Q: A lone tyrosine, flanked by glutamates along one helix, marks the site on this target, endoribonuclease L-PSP from Actinomycetes.

The target sequence, possibly one domain of the protein, is: MEERIGYSRAVRVDSTLYVSGTATVDTDGKVVGQDTYEQAQYAFEKVDAVLGQAGYTRADAVMVRIYLADGADFEQAMQAYSEAYGAAKPAISVLNVLPFGLPGMLLEVELTAVRDDRGAERA

The starting minibinder is: SELMKKLKKVAKKNRKQMKKARKLMKKIKKAGSATPEQKAELSKLRRALLKTHLKQMRIHVKDPEEQAEMKKPKKEALKNYHEVKKVDKKIQ

Computed backbone of the complex, before any changes:
């Protein structure tokens, strides 16, 4: 899809990494995760893989956006989020969206990371 | 490399979990139904298969030859998860 419609998995500008929206779908187009918790875990590990390939870690996350389809369980998504990013404490948005068009797909994740020599400030 | 040894160890664990899942799924099929205990155990195995696959995803080897060597074990782990998920969903 990246080559078909023209987008990058992630874009780095200076110290900032923008990770494209990450669906809960494998390379064969199958949804991974039976419930929202499992799908969120998968999405966060897909994002982590992109972070690692680019030389970033979860600690570098500064903004996480979570898009929840109808039928997603907010508490399950927050449980998986907290396990993955609770220590990093990035800014977060959680939004309800229209269905993704793939049956059973419950969420998508977008993330921005920054490697800052002096660390990011947290409110 | 040490990362490749870790990846192979996780792949072995995934295969062991899948062997357990196949034995359980065979028992459920033979019986025509699953007990509550069997449903809970299959759900546990499904989650364990996902967890080991996610662990494979977290280990970042940079060498292209090592990346290529791990494609099959990673794809196998995901296939195992989908196989168990299909049965688990059916018996719920």

How do they meet?

A: Every structure and binding outcome here comes from computation, not experiment. The binder's second helix lays Leu54 and Met57 against that tyrosine, target Tyr42, while binder Arg46 and Arg58 form salt bridges with target Glu38 and Glu45. Its third helix sets Leu78, Tyr81, His82 and Lys85 along the target loop from Asp26 to Gln34. Each trial is compared with the incumbent, the best design so far.

Q: Would you expect p.Val61Leu with p.His82Trp to destabilise the complex?

A: Yes, it is predicted to be less stable. Tryptophan still rests on target Lys30 but loses histidine's hydrogen bond to Asp26 and its contact with Val32. Binder Tyr81 also loses two hydrogen bonds, so the larger ring may unsettle its neighbour. Leu61, like valine, finds no lasting partner.

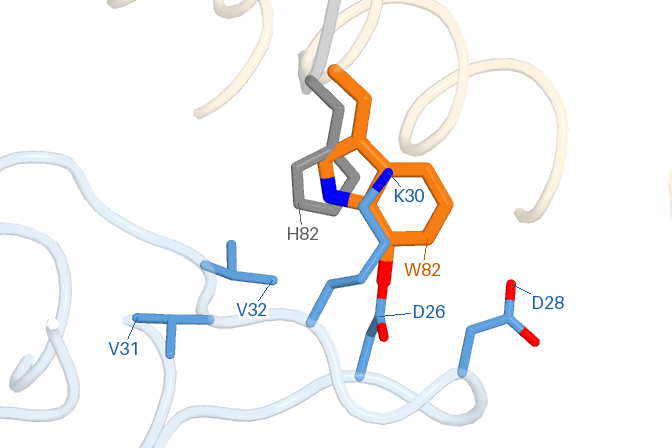
Binder p.His82Trp near target Asp26, Lys30 and Val32, with the old side chain gray, the new one orange and target residues blue. In every panel, a dashed line is a polar contact in that particular model; the text follows the consensus of the predictions, so the two can differ.

Q: Explain what p.Leu54Phe with p.Lys62Arg does to binding.

A: It greatly impairs predicted binding. The variant cannot be placed reliably, so its contacts are unknown. Leu54 normally nestles among target Gln41, Tyr42 and Glu45, whereas Lys62 only grazes Gly52. Crowding by phenylalanine is plausible, though the substitutions are not tested separately.

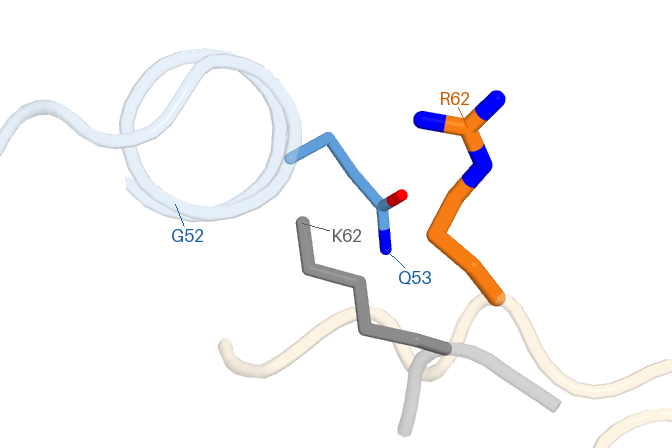
Binder p.Lys62Arg near target Gly52 and Gln53, with the variant laid onto the earlier pose.

Q: Does binding get worse or better with p.Val61Ala and p.Asp88Asn?

A: Better, by prediction, and this becomes the incumbent. On the second helix, Ala61 settles against target Ala49, taking over from binder His60, where valine has no stable contact. A small side chain may fit more closely there. Position 88 skims target Gln34 either way, but removing its charge could also contribute.

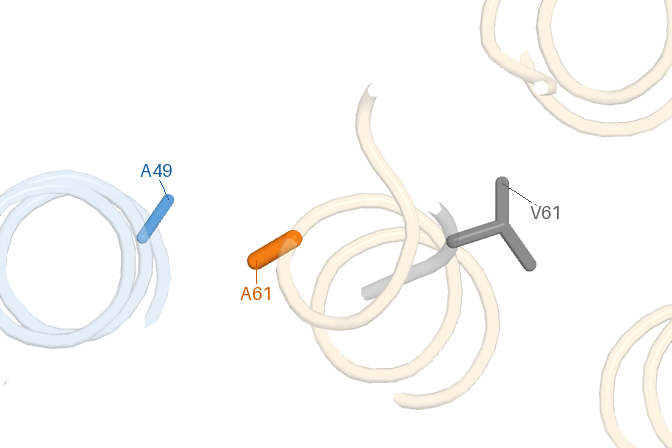
Binder p.Val61Ala beside target Ala49, with the old binder laid onto the new pose.

Q: Describe the predicted binding consequence of p.Lys85Arg with p.Asn88Asp.

A: None. The incumbent stays. Arginine only brushes the loop, giving up lysine's hydrogen bond to the target Val31 backbone, and position 88 remains marginal. Binder Arg47 loses salt bridges to target Asp35 and Glu38, while binder Arg58 gains packing on Glu45. The contacts do not explain why the losses cost so little.

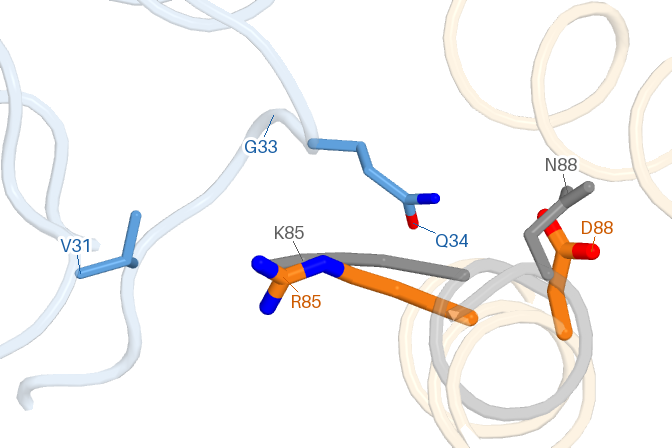
Binder p.Lys85Arg and p.Asn88Asp near target Val31, Gly33 and Gln34.

Q: Is p.Arg58Trp with p.Lys85Leu likely to strengthen binding?

A: No, it is expected to weaken it sharply, and no dependable arrangement emerges. Tryptophan cannot reproduce arginine's salt bridge to target Glu45, nor can leucine's side chain donate a hydrogen bond to the Val31 backbone. Either loss could matter.

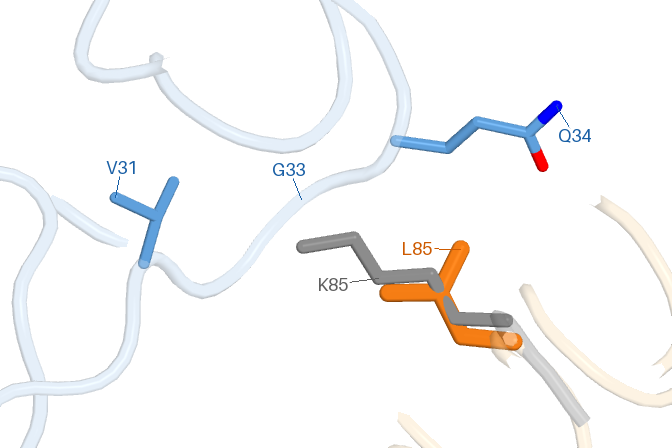
Binder p.Lys85Leu near target Val31, Gly33 and Gln34.

Q: Would the binder bind better or worse after p.Arg47Asp and p.Arg58Tyr?

A: Far worse in the model, which leaves its placement uncertain. Both arginines pair the second helix with target acids: Arg47 with Asp35 and Glu38, and Arg58 with Glu45. Both positive charges go, and the new aspartate probably adds repulsion.

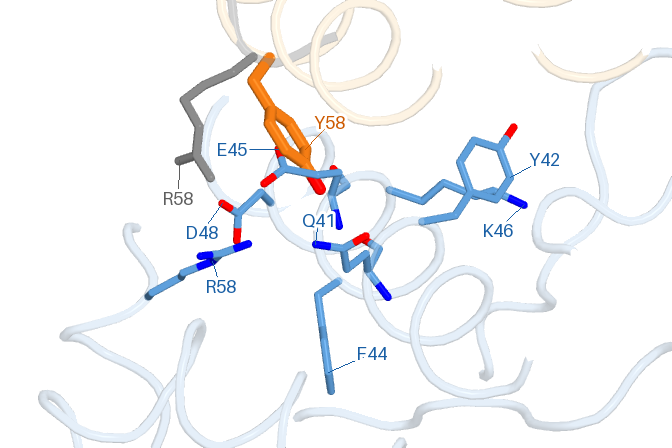
Binder p.Arg58Tyr near target Glu45, Asp48 and Arg58, with the variant laid onto the earlier pose.

Q: Would you expect p.Val10Glu with p.Lys85Gln to destabilise the complex?

A: No, the complex is predicted to be stabilised, and both substitutions carry forward. Gln85 keeps the contact with target Gln34 but drops the bond to the Val31 backbone. Position 10, on the first helix, has no persistent target contact before or after. With nothing new formed, the contacts leave the gain unexplained.

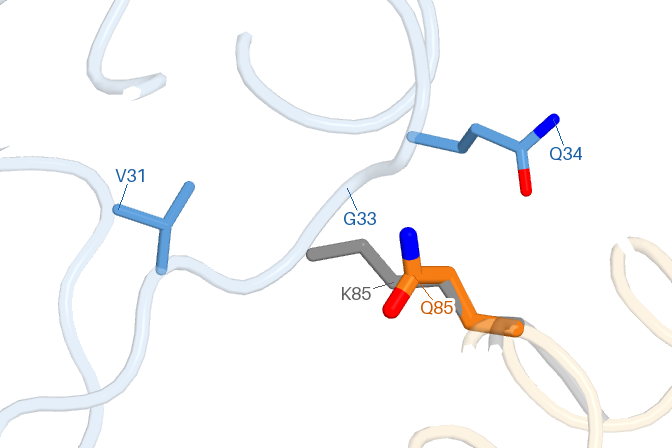
Binder p.Lys85Gln near target Val31, Gly33 and Gln34.

Q: Explain what p.Ala61Ile with p.Asn88Arg does to binding.

A: It severely impairs modelled binding. Ile61 loses alanine's contact with target Ala49, and binder Tyr81 and Arg47 each lose an interaction with target Glu38. New hydrogen bonds, from Arg88 to target Gln34 and from binder His60 to target Asp48, do not compensate. Valine, leucine and isoleucine all fail to settle at 61, suggesting limited room.

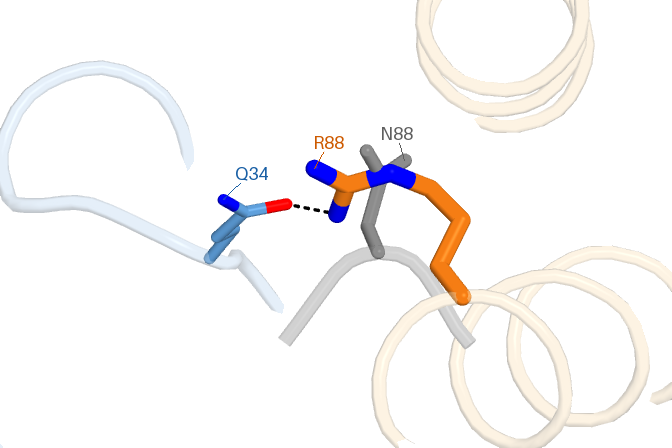
Binder p.Asn88Arg beside target Gln34.

Q: Does binding get worse or better with p.Tyr81His and p.Gln92Ser?

A: Much worse, as computed. Tyr81 lies against target Val32 and Gly33 and hydrogen-bonds to Glu38 and the backbones of Gly33 and Gln34. Histidine keeps only the Gly33 bond, perhaps because it is shorter. At the binder's end, Ser92 loses a faint contact with target Gln34, although binder Gln85 gains a bond to that residue's backbone.

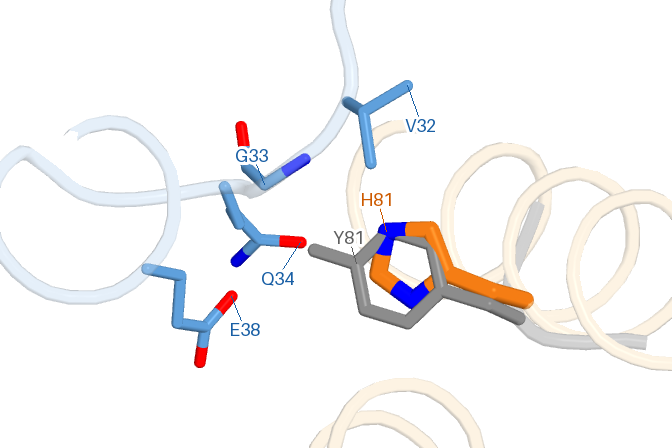
Binder p.Tyr81His among target Val32, Gly33, Gln34 and Glu38.

Q: Describe the binding consequence of p.Leu78Tyr with p.Tyr81Phe.

A: A steep predicted decline. Phe81, lacking the hydroxyl, retains only the packing on target Val32. Tyr78 forms hydrogen bonds to target Asp26 and Asp28 but leaves Val32, as does binder His82. The missing hydroxyl and poorer cover of this hydrophobic valine may both contribute.

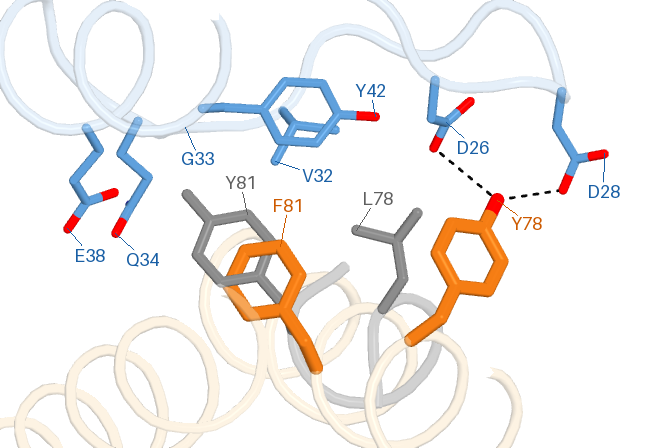
Binder p.Leu78Tyr and p.Tyr81Phe near target Asp26, Asp28, Val32 and Glu38.

Q: Is p.Asn88Gln with p.Gln92Leu likely to strengthen binding?

A: No, the prediction is weaker binding. Both positions merely graze target Gln34, before and after. Farther off, binder His60 replaces Ala61 against target Ala49, but the local contacts offer no clear cause.

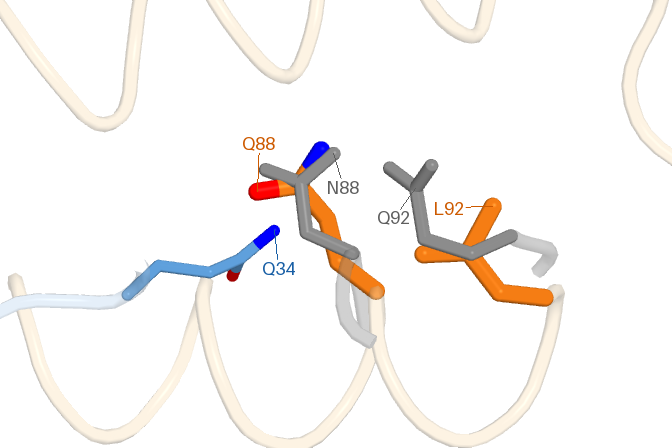
Binder p.Asn88Gln and p.Gln92Leu near target Gln34.

Q: Would the binder bind better or worse after p.Leu78Lys and p.Gln85Arg?

A: Far worse, according to the prediction. Lys78 gains salt bridges to target Asp26 and Asp28 and a hydrogen bond to Thr27, while Arg85 bonds to the Val31 backbone. Yet leucine's packing on target Val32 disappears, and binder Met57 leaves target Lys46. As with tyrosine at 78, added polar contacts may not repay the lost hydrophobic one.

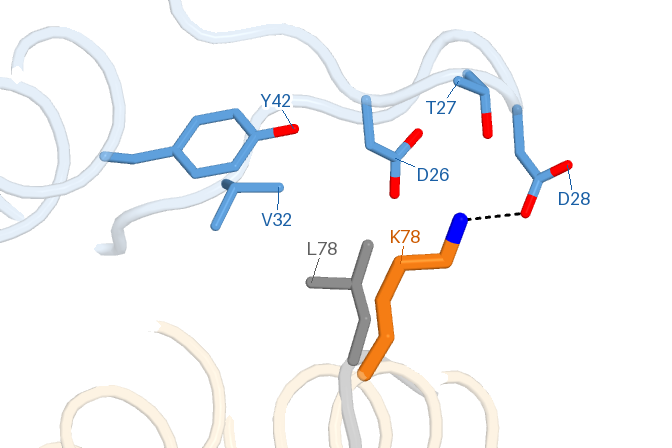
Binder p.Leu78Lys near target Asp26, Thr27, Asp28 and Val32.

Q: Would you expect p.Met57Leu with p.Arg58Lys to destabilise the complex?

A: Yes, its computed stability falls. Lys58 preserves the salt bridge to target Glu45. Leu57 keeps target Tyr42 and Glu45 but misses Lys46, and binder Ala61 again yields target Ala49 to His60. Methionine's longer, flexible chain may span this patch better, though the lysine could share the blame.

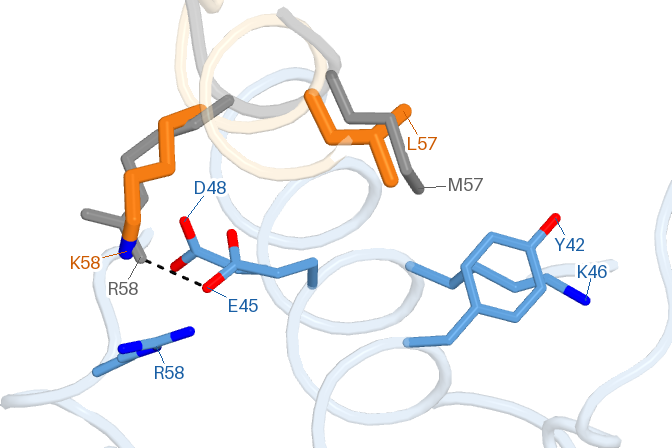
Binder p.Met57Leu and p.Arg58Lys near target Tyr42, Glu45 and Lys46.

Q: Explain what p.Arg47His with p.Leu50Pro does to binding.

A: It heavily impairs expected binding, with no trustworthy pose to inspect. In the incumbent, both residues touch target Glu38, and Arg47 also pairs with Asp35. Mostly neutral histidine is a poor partner for those acids, and proline may distort the second helix.

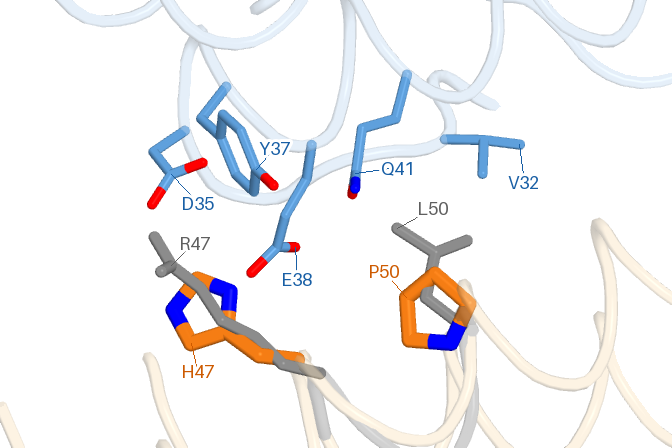
Binder p.Arg47His and p.Leu50Pro near target Asp35 and Glu38, with the variant laid onto the earlier pose.

Q: Does binding get worse or better with p.Gln85Ile and p.Asn88Asp?

A: Much worse, in the model. Position 85 still leans on target Gln34 and 88 still skims it, so the contacts give no explanation. Possibly the branched, nonpolar isoleucine suits this helix and the polar loop poorly. Asp88 also appears in the earlier neutral trial, so it is not always accompanied by a decline.

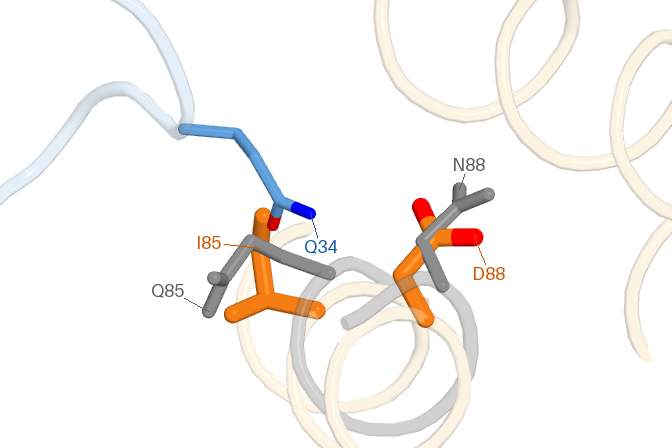
Binder p.Gln85Ile and p.Asn88Asp beside target Gln34.

Q: Describe the binding consequence of p.Arg47Asn with p.Gln85Met.

A: A large predicted decline. Asn47 offers a hydrogen bond to target Glu38 in place of salt bridges to Asp35 and Glu38. Met85 stays against target Gln34, while binder Ala61 slips off Ala49. Losing positive charge near the acids may matter, as may losing polarity at 85.

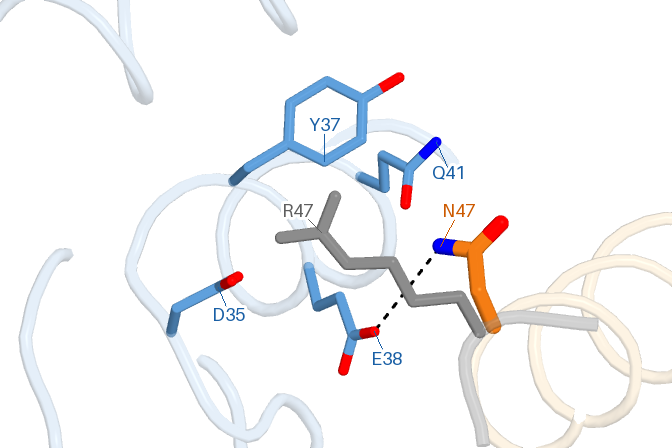
Binder p.Arg47Asn near target Asp35, Tyr37, Glu38 and Gln41.

Q: Is p.Arg47Lys with p.Glu66Asn likely to strengthen binding?

A: Yes, stronger binding is predicted, making this the incumbent. Asn66, in a binder loop, meets target Gln53, whereas glutamate has no regular partner. Binder Gln85 and Asn88 both gain hydrogen bonds to target Gln34. These gains may offset the losses: Lys47 keeps the charge but only brushes target Glu38, without salt bridges, and binder Tyr81 gives up packing on Gly33 and its bonds to Gln34 and Glu38. Neither substitution can be credited alone.

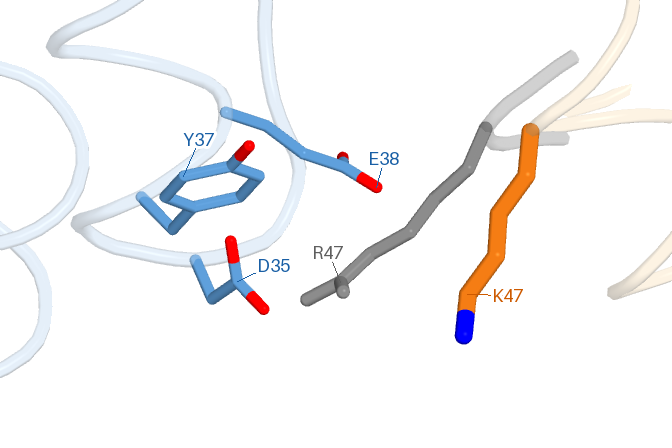
Binder p.Arg47Lys near target Asp35, Tyr37 and Glu38.

Q: Would the binder bind better or worse after p.His53Met and p.Leu54Asn?

A: Far worse, as modelled. Met53 rests on target Tyr42, which histidine scarcely reaches, but Asn54 loses leucine's contacts with Gln41 and Tyr42, keeping only Glu45. Together with the phenylalanine trial, this suggests that position 54 needs both hydrophobicity and a particular size.

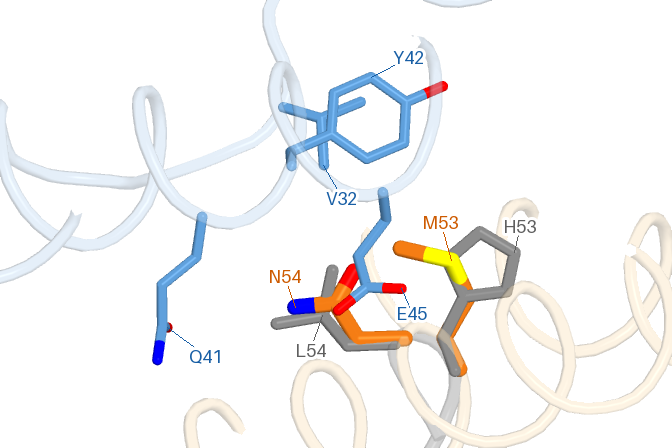
Binder p.His53Met and p.Leu54Asn near target Gln41, Tyr42 and Glu45.

Q: Which design comes out best overall?

A: The incumbent carrying p.Val10Glu, p.Arg47Lys, p.Val61Ala, p.Glu66Asn, p.Lys85Gln and p.Asp88Asn. It is predicted to bind far better than the start, with a confidently modelled interface.

Its sequence is: SELMKKLKKEAKKNRKQMKKARKLMKKIKKAGSATPEQKAELSKLRKALLKTHLKQMRIHAKDPENQAEMKKPKKEALKNYHEVQKVNKKIQ

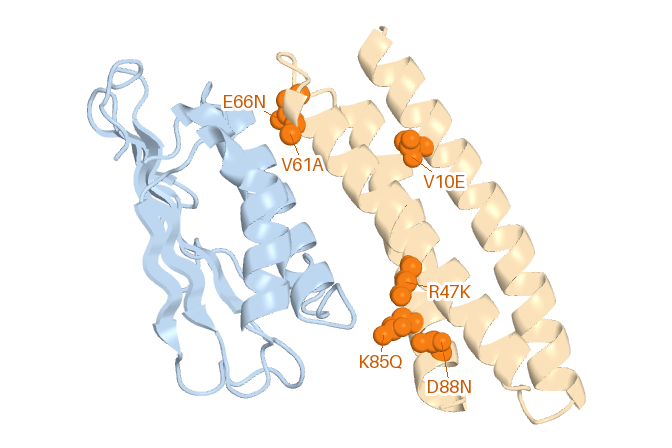
The whole final complex, with the target pale blue, the binder pale orange and side chains that differ from the start as orange spheres.

Q: What does this target want from a binder?

A: The predictions favour two helices with different jobs, though paired substitutions make each preference an inference. On the binder's second helix, they favour hydrophobic Leu54 and Met57 around target Tyr42, Leu50 against Glu38, and a small Ala61 against Asp48 and Ala49. Positive side chains suit the surrounding acids: binder Arg46 pairs with target Glu38, binder Arg58 with Glu45, and lysine or arginine fits at 47.

On the third helix, they favour Leu78 and Tyr81 covering target Val32, with Tyr81 bonding to the Gly33 backbone and binder His82 to target Asp26. Neutral amides suit the edges, with binder Gln85 and Asn88 at target Gln34, and loop residue Asn66 at target Gln53.

They disfavour bulk at binder position 61, aromatic or polar replacements at 54, proline at 50, nonpolar side chains at 85, replacing Tyr81, and removing positive charge at 47 or 58. They also weigh against trading hydrophobic packing on target Val32 for extra polar bonds.